Editing a minibinder against a DUF541 protein

The starting design is a 64-residue, three-helix minibinder that lays its second helix against a DUF541 domain-containing protein from Eubacteriales. All structures and binding effects here are computed, not measured.

Target: MQFRNGKMYIPTDKGSLSVNGVGYLEVESDLIRLNLGITSNSDSAEKAKDTNLKILERLTTSLVDYGIPEKDINTKDILVNRNYIGCDNQNLSFVVTNLVTVMIHNISNLRDIYSLAIENGANDNISVDFLLSNPGYYYSKALKKASKDALNKASLLASSFNVRFNPAPFKIIEKSSSLYSIAYSSSKSFGASQQDLSSGIVKITAEIEAIFTTILC

Starting design: SEERERARRAFEKLKEKVKEAEKNGGNVEQAQRQLIIFRFLARRGLFDEKFVKRFMRSFKRRLR

The two are predicted to dock like this:
Amino acid sequence: MQFRNGKMYIPTDKGSLSVNGVGYLEVESDLIRLNLGITSNSDSAEKAKDTNLKILERLTTSLVDYGIPEKDINTKDILVNRNYIGCDNQNLSFVVTNLVTVMIHNISNLRDIYSLAIENGANDNISVDFLLSNPGYYYSKALKKASKDALNKASLLASSFNVRFNPAPFKIIEKSSSLYSIAYSSSKSFGASQQDLSSGIVKITAEIEAIFTTILC
Amino acid sequence: SEERERARRAFEKLKEKVKEAEKNGGNVEQAQRQLIIFRFLARRGLFDEKFVKRFMRSFKRRLR
Repeated sequence: MQFRNGKMYIPTDKGSLSVNGVGYLEVESDLIRLNLGITSNSDSAEKAKDTNLKILERLTTSLVDYGIPEKDINTKDILVNRNYIGCDNQNLSFVVTNLVTVMIHNISNLRDIYSLAIENGANDNISVDFLLSNPGYYYSKALKKASKDALNKASLLASSFNVRFNPAPFKIIEKSSSLYSIAYSSSKSFGASQQDLSSGIVKITAEIEAIFTTILC
Repeated sequence: SEERERARRAFEKLKEKVKEAEKNGGNVEQAQRQLIIFRFLARRGLFDEKFVKRFMRSFKRRLR
């Protein structure tokens, strides 16, 4: 506490400067998740389920025979739904859907794997997700860019207001994470153009907030 | 190559058919998702005419 002009002041010879830094990368996908659906129907739930399971076995066998490791083929729980066929809802159909995902580490194999899937009964929910086998590596690069961006912004603002600042931030908040910064470049992204979705490019954004101490001259 | 050019032409026909079906109120969501796969393969020279034609016949049957 100091007194100045007969008044009590708390001296404020420090301030703060808060900036958001953004880092952005575009990286060619090196890993594809192929999503496949098998949909069958019948007037009998058991028959529809039986047909679906036979197709699933044929599909998974063909993928393994192609050389896909079993660990890269994942099946989800079977979904059984009722559909009414016709205008009066008097006709009942049971629809069975089984979902399969295939991890494709060699992108040049996508054509052959897609072909095998279609030939062996995949008929629904067919899509790709473009992924990275090492997403943490690329997020770290984006985060480094975000940090550099924050420092540059802080320097610009400090210069513009004729103040100095400590370039060692007193607080850093990571506003993004690897789970959010790795955008899906698949058909799941609504509103994106087909050209953007088909590029095979994974877009990675990192964002931080950095708070620096300003130093009055 | 002539095979790649035939595949390209078949793919363009498929795109036109999907657009027409969408304009007429058809459900084209699955076809549009598969077009993403086809476009990705085409850009990398991994696409052929046989699979486009097979899909086209299946797609046309679903529209009838």

On binder helix 2, F40 sits among the target's I32, I107, L110, F130 and G200, while I36, I37 and L41 extend the hydrophobic face. Binder Q34 hydrogen-bonds to target Y114, and D48, in the following loop, forms a salt bridge with target R111. Helix 3 adds contacts through binder F51 and R54. Each step edits the best design so far, called the reference, and is compared with it.

The first step combines R33N, F40Y, R43K and L46D. Binder R33 touches target S187, F40 fills its hydrophobic site, R43 bonds to the backbone of target Q195, and L46 rests on target S108. Predicted affinity increases, and the variant becomes the reference. Y40 keeps the old ring's partners, N33 adds target S127, K43 switches to the backbone of target S199, and D46 pairs with target R111. That charge pairing plausibly helps, though no edit is tested alone.

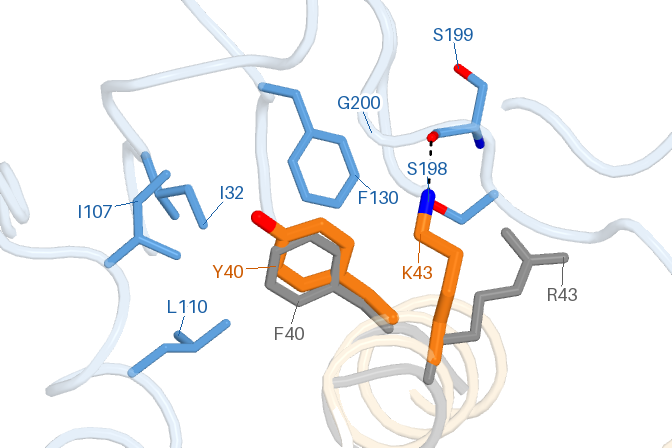
F40Y and R43K near target I32, L110, F130 and S199, with old side chains gray, new ones orange and target residues blue. Here and below, any dashes link polar atoms that lie close in one sampled model; the text counts only contacts that most of the models share.

Next come V18L, at a helix 1 position without lasting target contact, and N33V, where asparagine touches target S127 and S187. The variant scores far below the reference. V33 keeps both partners and L18 gains none, but the hydrogen bonds from binder Q30 to target D124 and from binder Q34 to target Y114 disappear. Either edit might disturb how helix 2 sits.

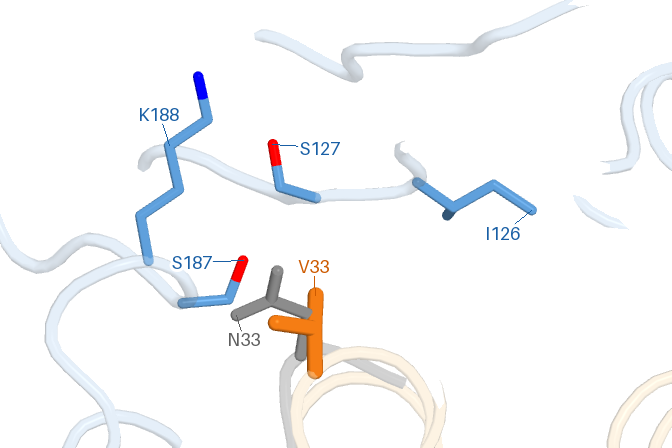
N33V beside target S127 and S187.

Q30N shortens the side chain bonded to target D124, while F47Y alters a loop residue that grazes target R111. Predicted affinity is essentially unchanged, so the reference stays. N30 bonds to the backbone of target N125 and I126, but binder K43 loses its bond to target S199. The gains and losses may cancel.

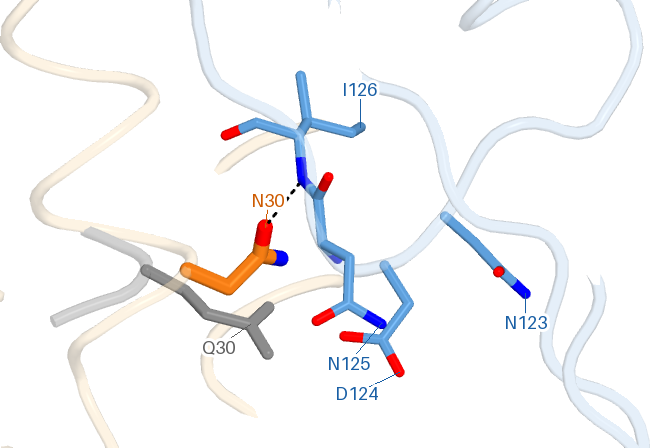
Q30N beside target N123, D124, N125 and I126.

K15R changes a residue that only brushes target Q194 and L197, and Y40I replaces the ring lodged among target I32, L110 and F130. The modelled interface deteriorates sharply, and the binder can no longer be placed reliably. A short, branched isoleucine probably cannot fill the ring's space, although K15R may contribute.

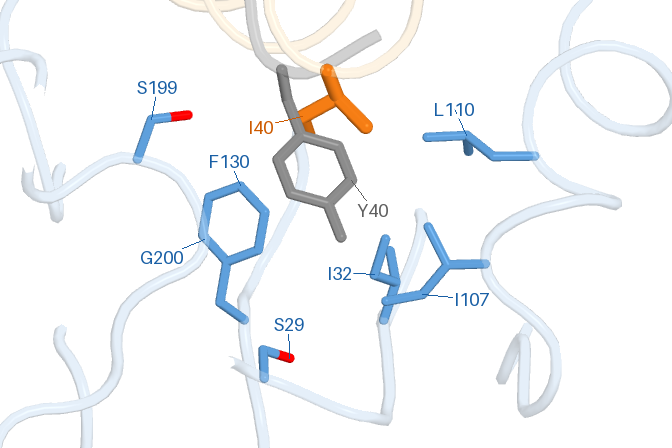
Y40I among target I32, I107, L110 and F130.

R39E reverses the charge of a residue lying on target L197, and S58Q lengthens one that skims target I118. This is a better predicted binder, and both edits carry forward. E39 rests against target S198, to which binder K43 now hydrogen-bonds, while Q58 has no persistent partner. Glutamate one helical turn from K43 may help position that lysine.

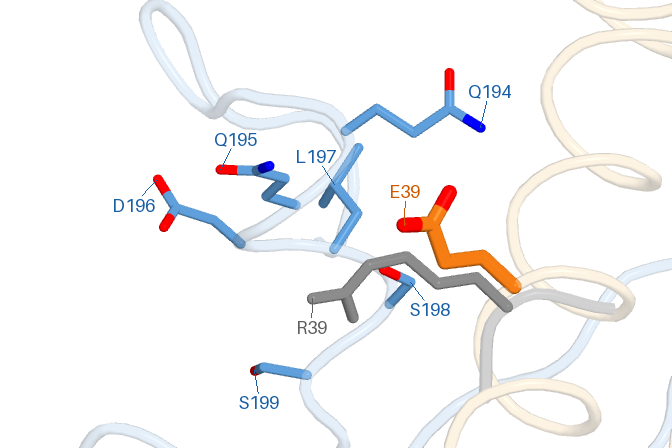
R39E beside target L197, S198 and S199.

In the next step, Q34N shortens the residue that bonds to target Y114 and touches target I126, and K50R edits one without a regular partner. The variant scores about level with the reference and is not kept. N34 retains the bond but loses I126, and R50 lies near the like-charged target R111. A shorter amide seems tolerable here.

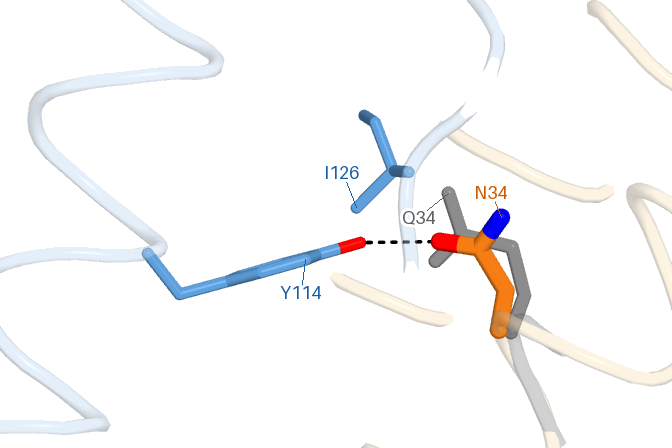
Q34N beside target Y114 and I126.

N33S, L35M, R44G and F51S arrive together. Binder N33 touches target S127, L35 meets target Q194, R44 grazes target I107 and S108, and F51 covers target R111, Y114 and S115. Predicted affinity decreases steeply, with no dependable pose to inspect. Losing the phenylalanine ring and putting flexible glycine in a helix are both plausible causes.

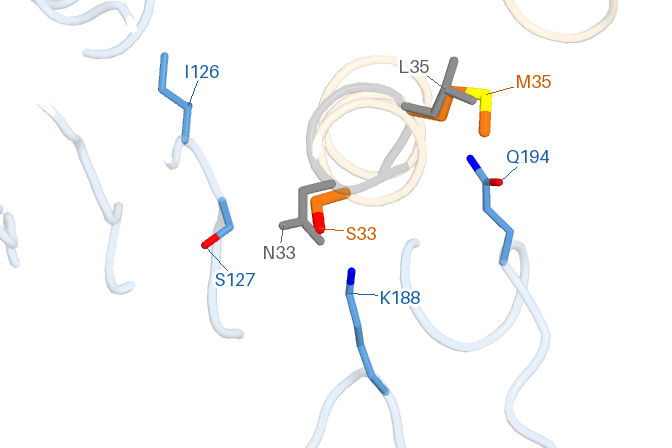
N33S and L35M, overlaid on the earlier design's pose, near target S127 and Q194.

Q30V alters a residue now only lightly touching target D124 and N125, and L41R replaces the leucine against target L110 and R111. The result is a much poorer predicted binder whose placement is uncertain. Arginine at position 41 would bring positive charge to a hydrophobic contact beside target R111, a likely but unisolated cause.

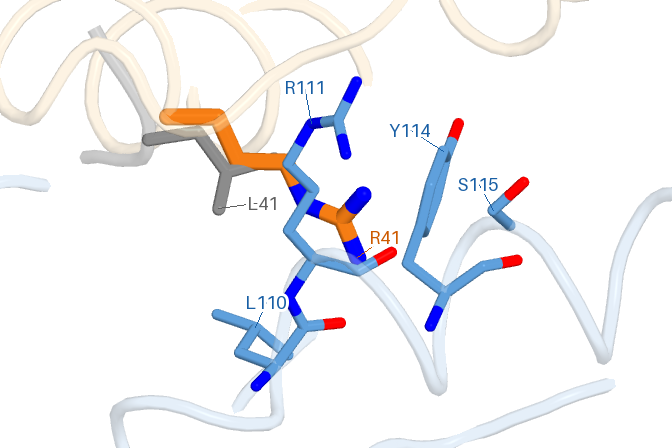
L41R, overlaid on the earlier design's pose, near target L110, R111 and Y114.

I36S and F38G shrink two helix 2 residues, the first lying on target L197 and S198, the second on target Y114. The pair scores below the reference. S36 touches target S187 instead, and G38 makes no lasting contact. Reduced hydrophobic burial, perhaps with a less stable helix, appears to outweigh the contacts gained elsewhere.

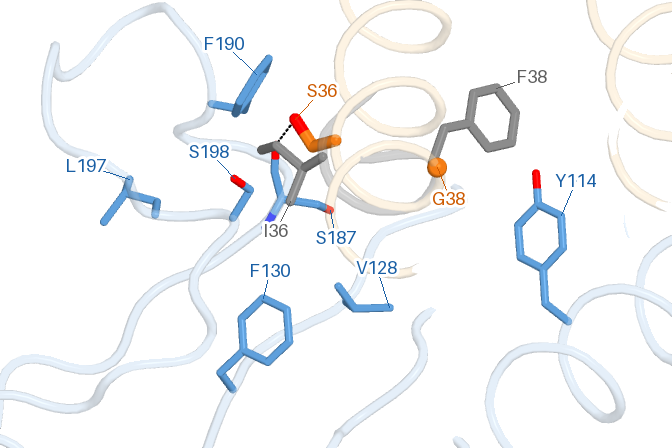
I36S and F38G near target Y114, S187, L197 and S198.

Another step joins E29K, N33Y, I37L and F38A. Binder E29 has no regular partner, N33 touches target S127, I37 nestles among target Y114, S127 and V128, and F38 also meets Y114. The modelled interface deteriorates greatly. Y33 adds target S187, L37 trades S127 for target L110, and neither K29 nor A38 engages. Binder I36, E39 and K43 lose contacts at target L197 and S198, suggesting that the disturbance spreads along the helix.

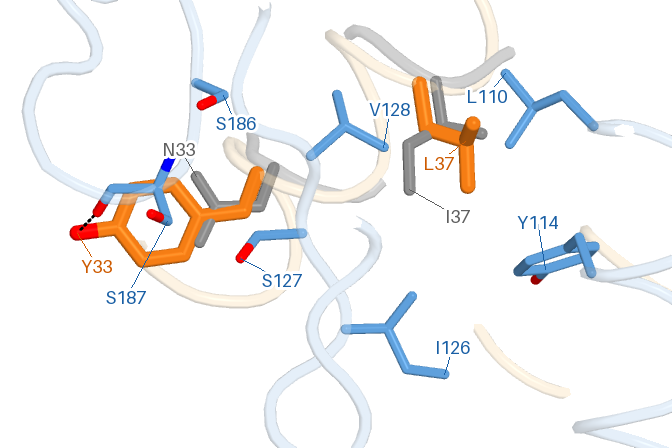
I37L and N33Y near target L110, Y114, S127 and S187.

E29V, I36M, K43L and D48H follow. Apart from the unengaged E29, these edit binder I36 on target L197 and S198, K43 bonded to that serine, and D48 paired with target R111. The variant scores far below the reference and has no trustworthy pose. Giving up both polar interactions could be responsible, as could a poor methionine fit.

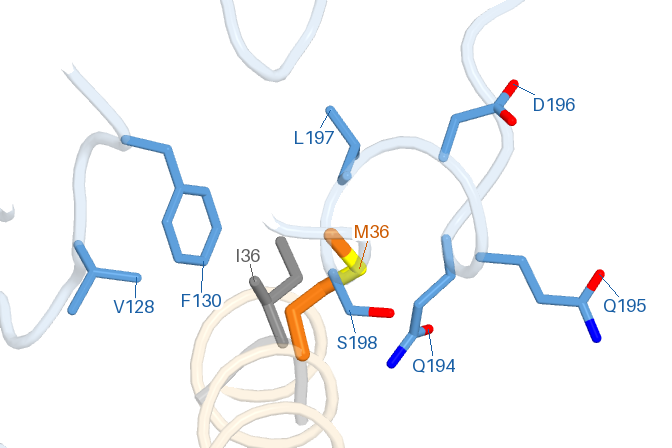
I36M, overlaid on the earlier design's pose, near target F130, L197 and S198.

Q34P replaces the glutamine bonded to target Y114, and I37L reshapes the residue among target Y114, S127 and V128. Predicted affinity decreases by a wide margin. P34 still touches target I126 but loses the bond, and L37 again swaps S127 for target L110. Proline probably strains the helix, yet both variants carrying L37 fare badly, so leucine is also suspect.

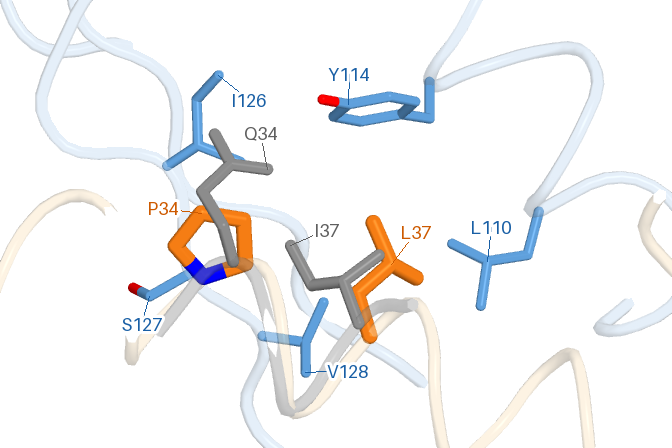
I37L and Q34P near target Y114, I126, S127 and V128.

Q30F puts a ring at the light contact with target D124 and N125, while Y40L takes one from the site around target L110 and F130. This makes a far poorer predicted binder, with no reliable placement. The echo of Y40I suggests that position 40 needs aromatic bulk, though each substitution comes with a second edit.

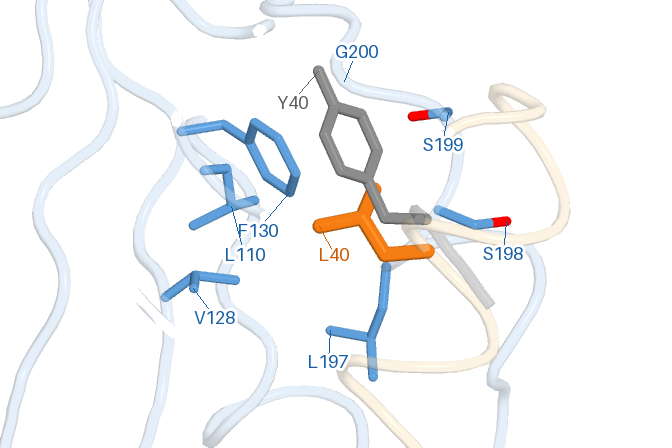
Y40L near target L110, F130 and G200.

Q30N and Q34H are then combined with the reversions Y40F and D46L. Binder Q30 grazes target D124 and N125, Q34 bonds to target Y114, Y40 occupies the hydrophobic site, and D46 engages target R111. The modelled interface deteriorates severely. N30 remains peripheral, H34 keeps the bond, F40 stays in place, and L46 leaves R111 for target S108. Losing the loop's acid may matter, but the contacts do not explain so large a drop.

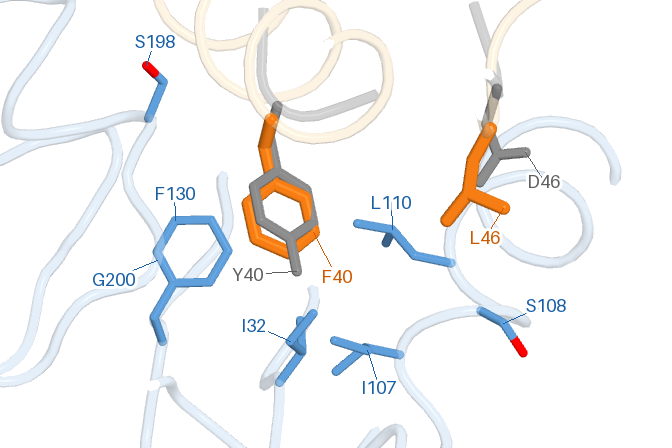
Y40F and D46L near target I32, S108, L110 and F130.

Q32R edits a residue that brushes target Q194, and R54V one that leans on target I118. The variant scores above the reference and replaces it. R32 bonds through its backbone to Q194, and V54 fits against target I118 and E119. Elsewhere, binder R44 and D46 gain salt bridges with target E28 and R111, respectively. Compact valine may let the binder settle better, though either edit could be responsible.

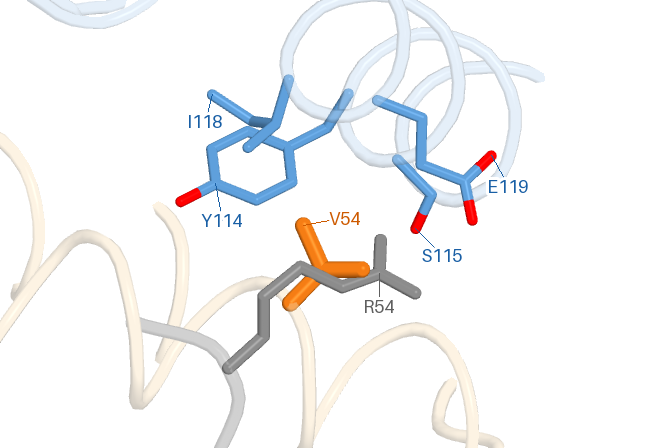
R54V, with the old binder overlaid on the new pose, near target I118 and E119.

I36Q makes the contact with target L197 and S198 polar, and F47D places an acid where phenylalanine skims target R111. Predicted affinity decreases. Q36 bonds to the backbone of L197 and D47 finds no stable partner, while binder K43 loses its bond to target Q195 and binder R44 its bridge to target E28. As with I36S, a polar side chain seems a poor substitute for isoleucine.

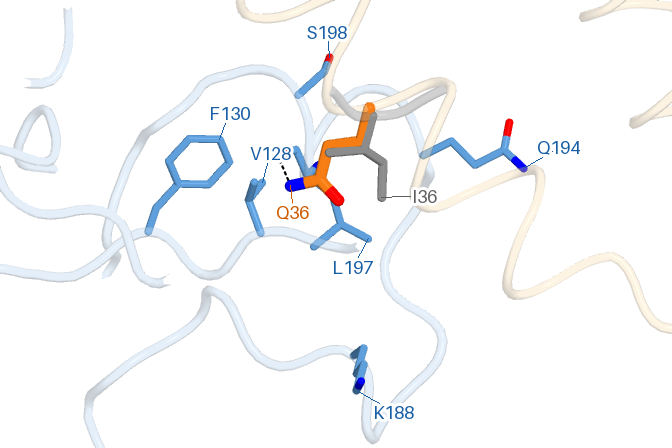
I36Q near target F130, L197 and S198.

The best design overall is the reference produced by Q32R and R54V, which also carries R33N, R39E, F40Y, R43K, L46D and S58Q. It scores far above the start, and its interface is predicted with confidence.

Final design: SEERERARRAFEKLKEKVKEAEKNGGNVEQARNQLIIFEYLAKRGDFDEKFVKVFMRQFKRRLR

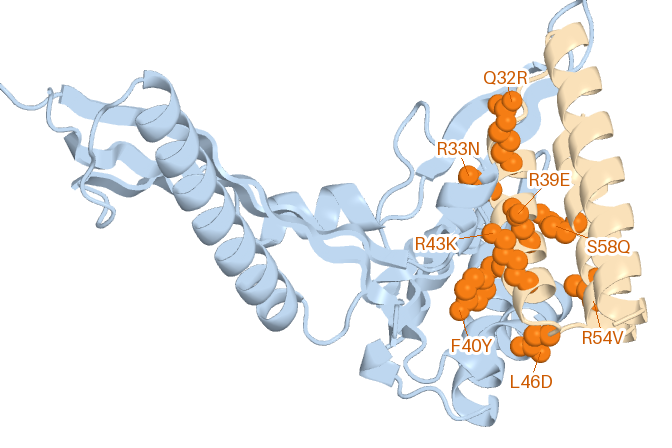
The final complex, with the target pale blue, the binder pale orange and side chains that differ from the start as orange spheres.

Against this target, the predictions favor a hydrophobic face on binder helix 2: an aromatic ring at position 40 against target I32, L110 and F130, isoleucine at 36 on target L197, isoleucine at 37 between target Y114 and V128, and leucine at 41 on target L110. On helix 3, they favor phenylalanine at 51 against target Y114 and compact valine at 54 against target I118.

Around that core, they favor matched polar groups: an amide at binder position 34 for target Y114, glutamate at 39 and lysine at 43 for target S198, arginine at 44 for target E28, and acids at 46 and 48 for target R111. They disfavor aliphatic residues at 40, polar ones at 36, leucine at 37, positive charge at 41, and glycine or proline within helix 2. Because every step changes several residues, each single-position preference remains an inference.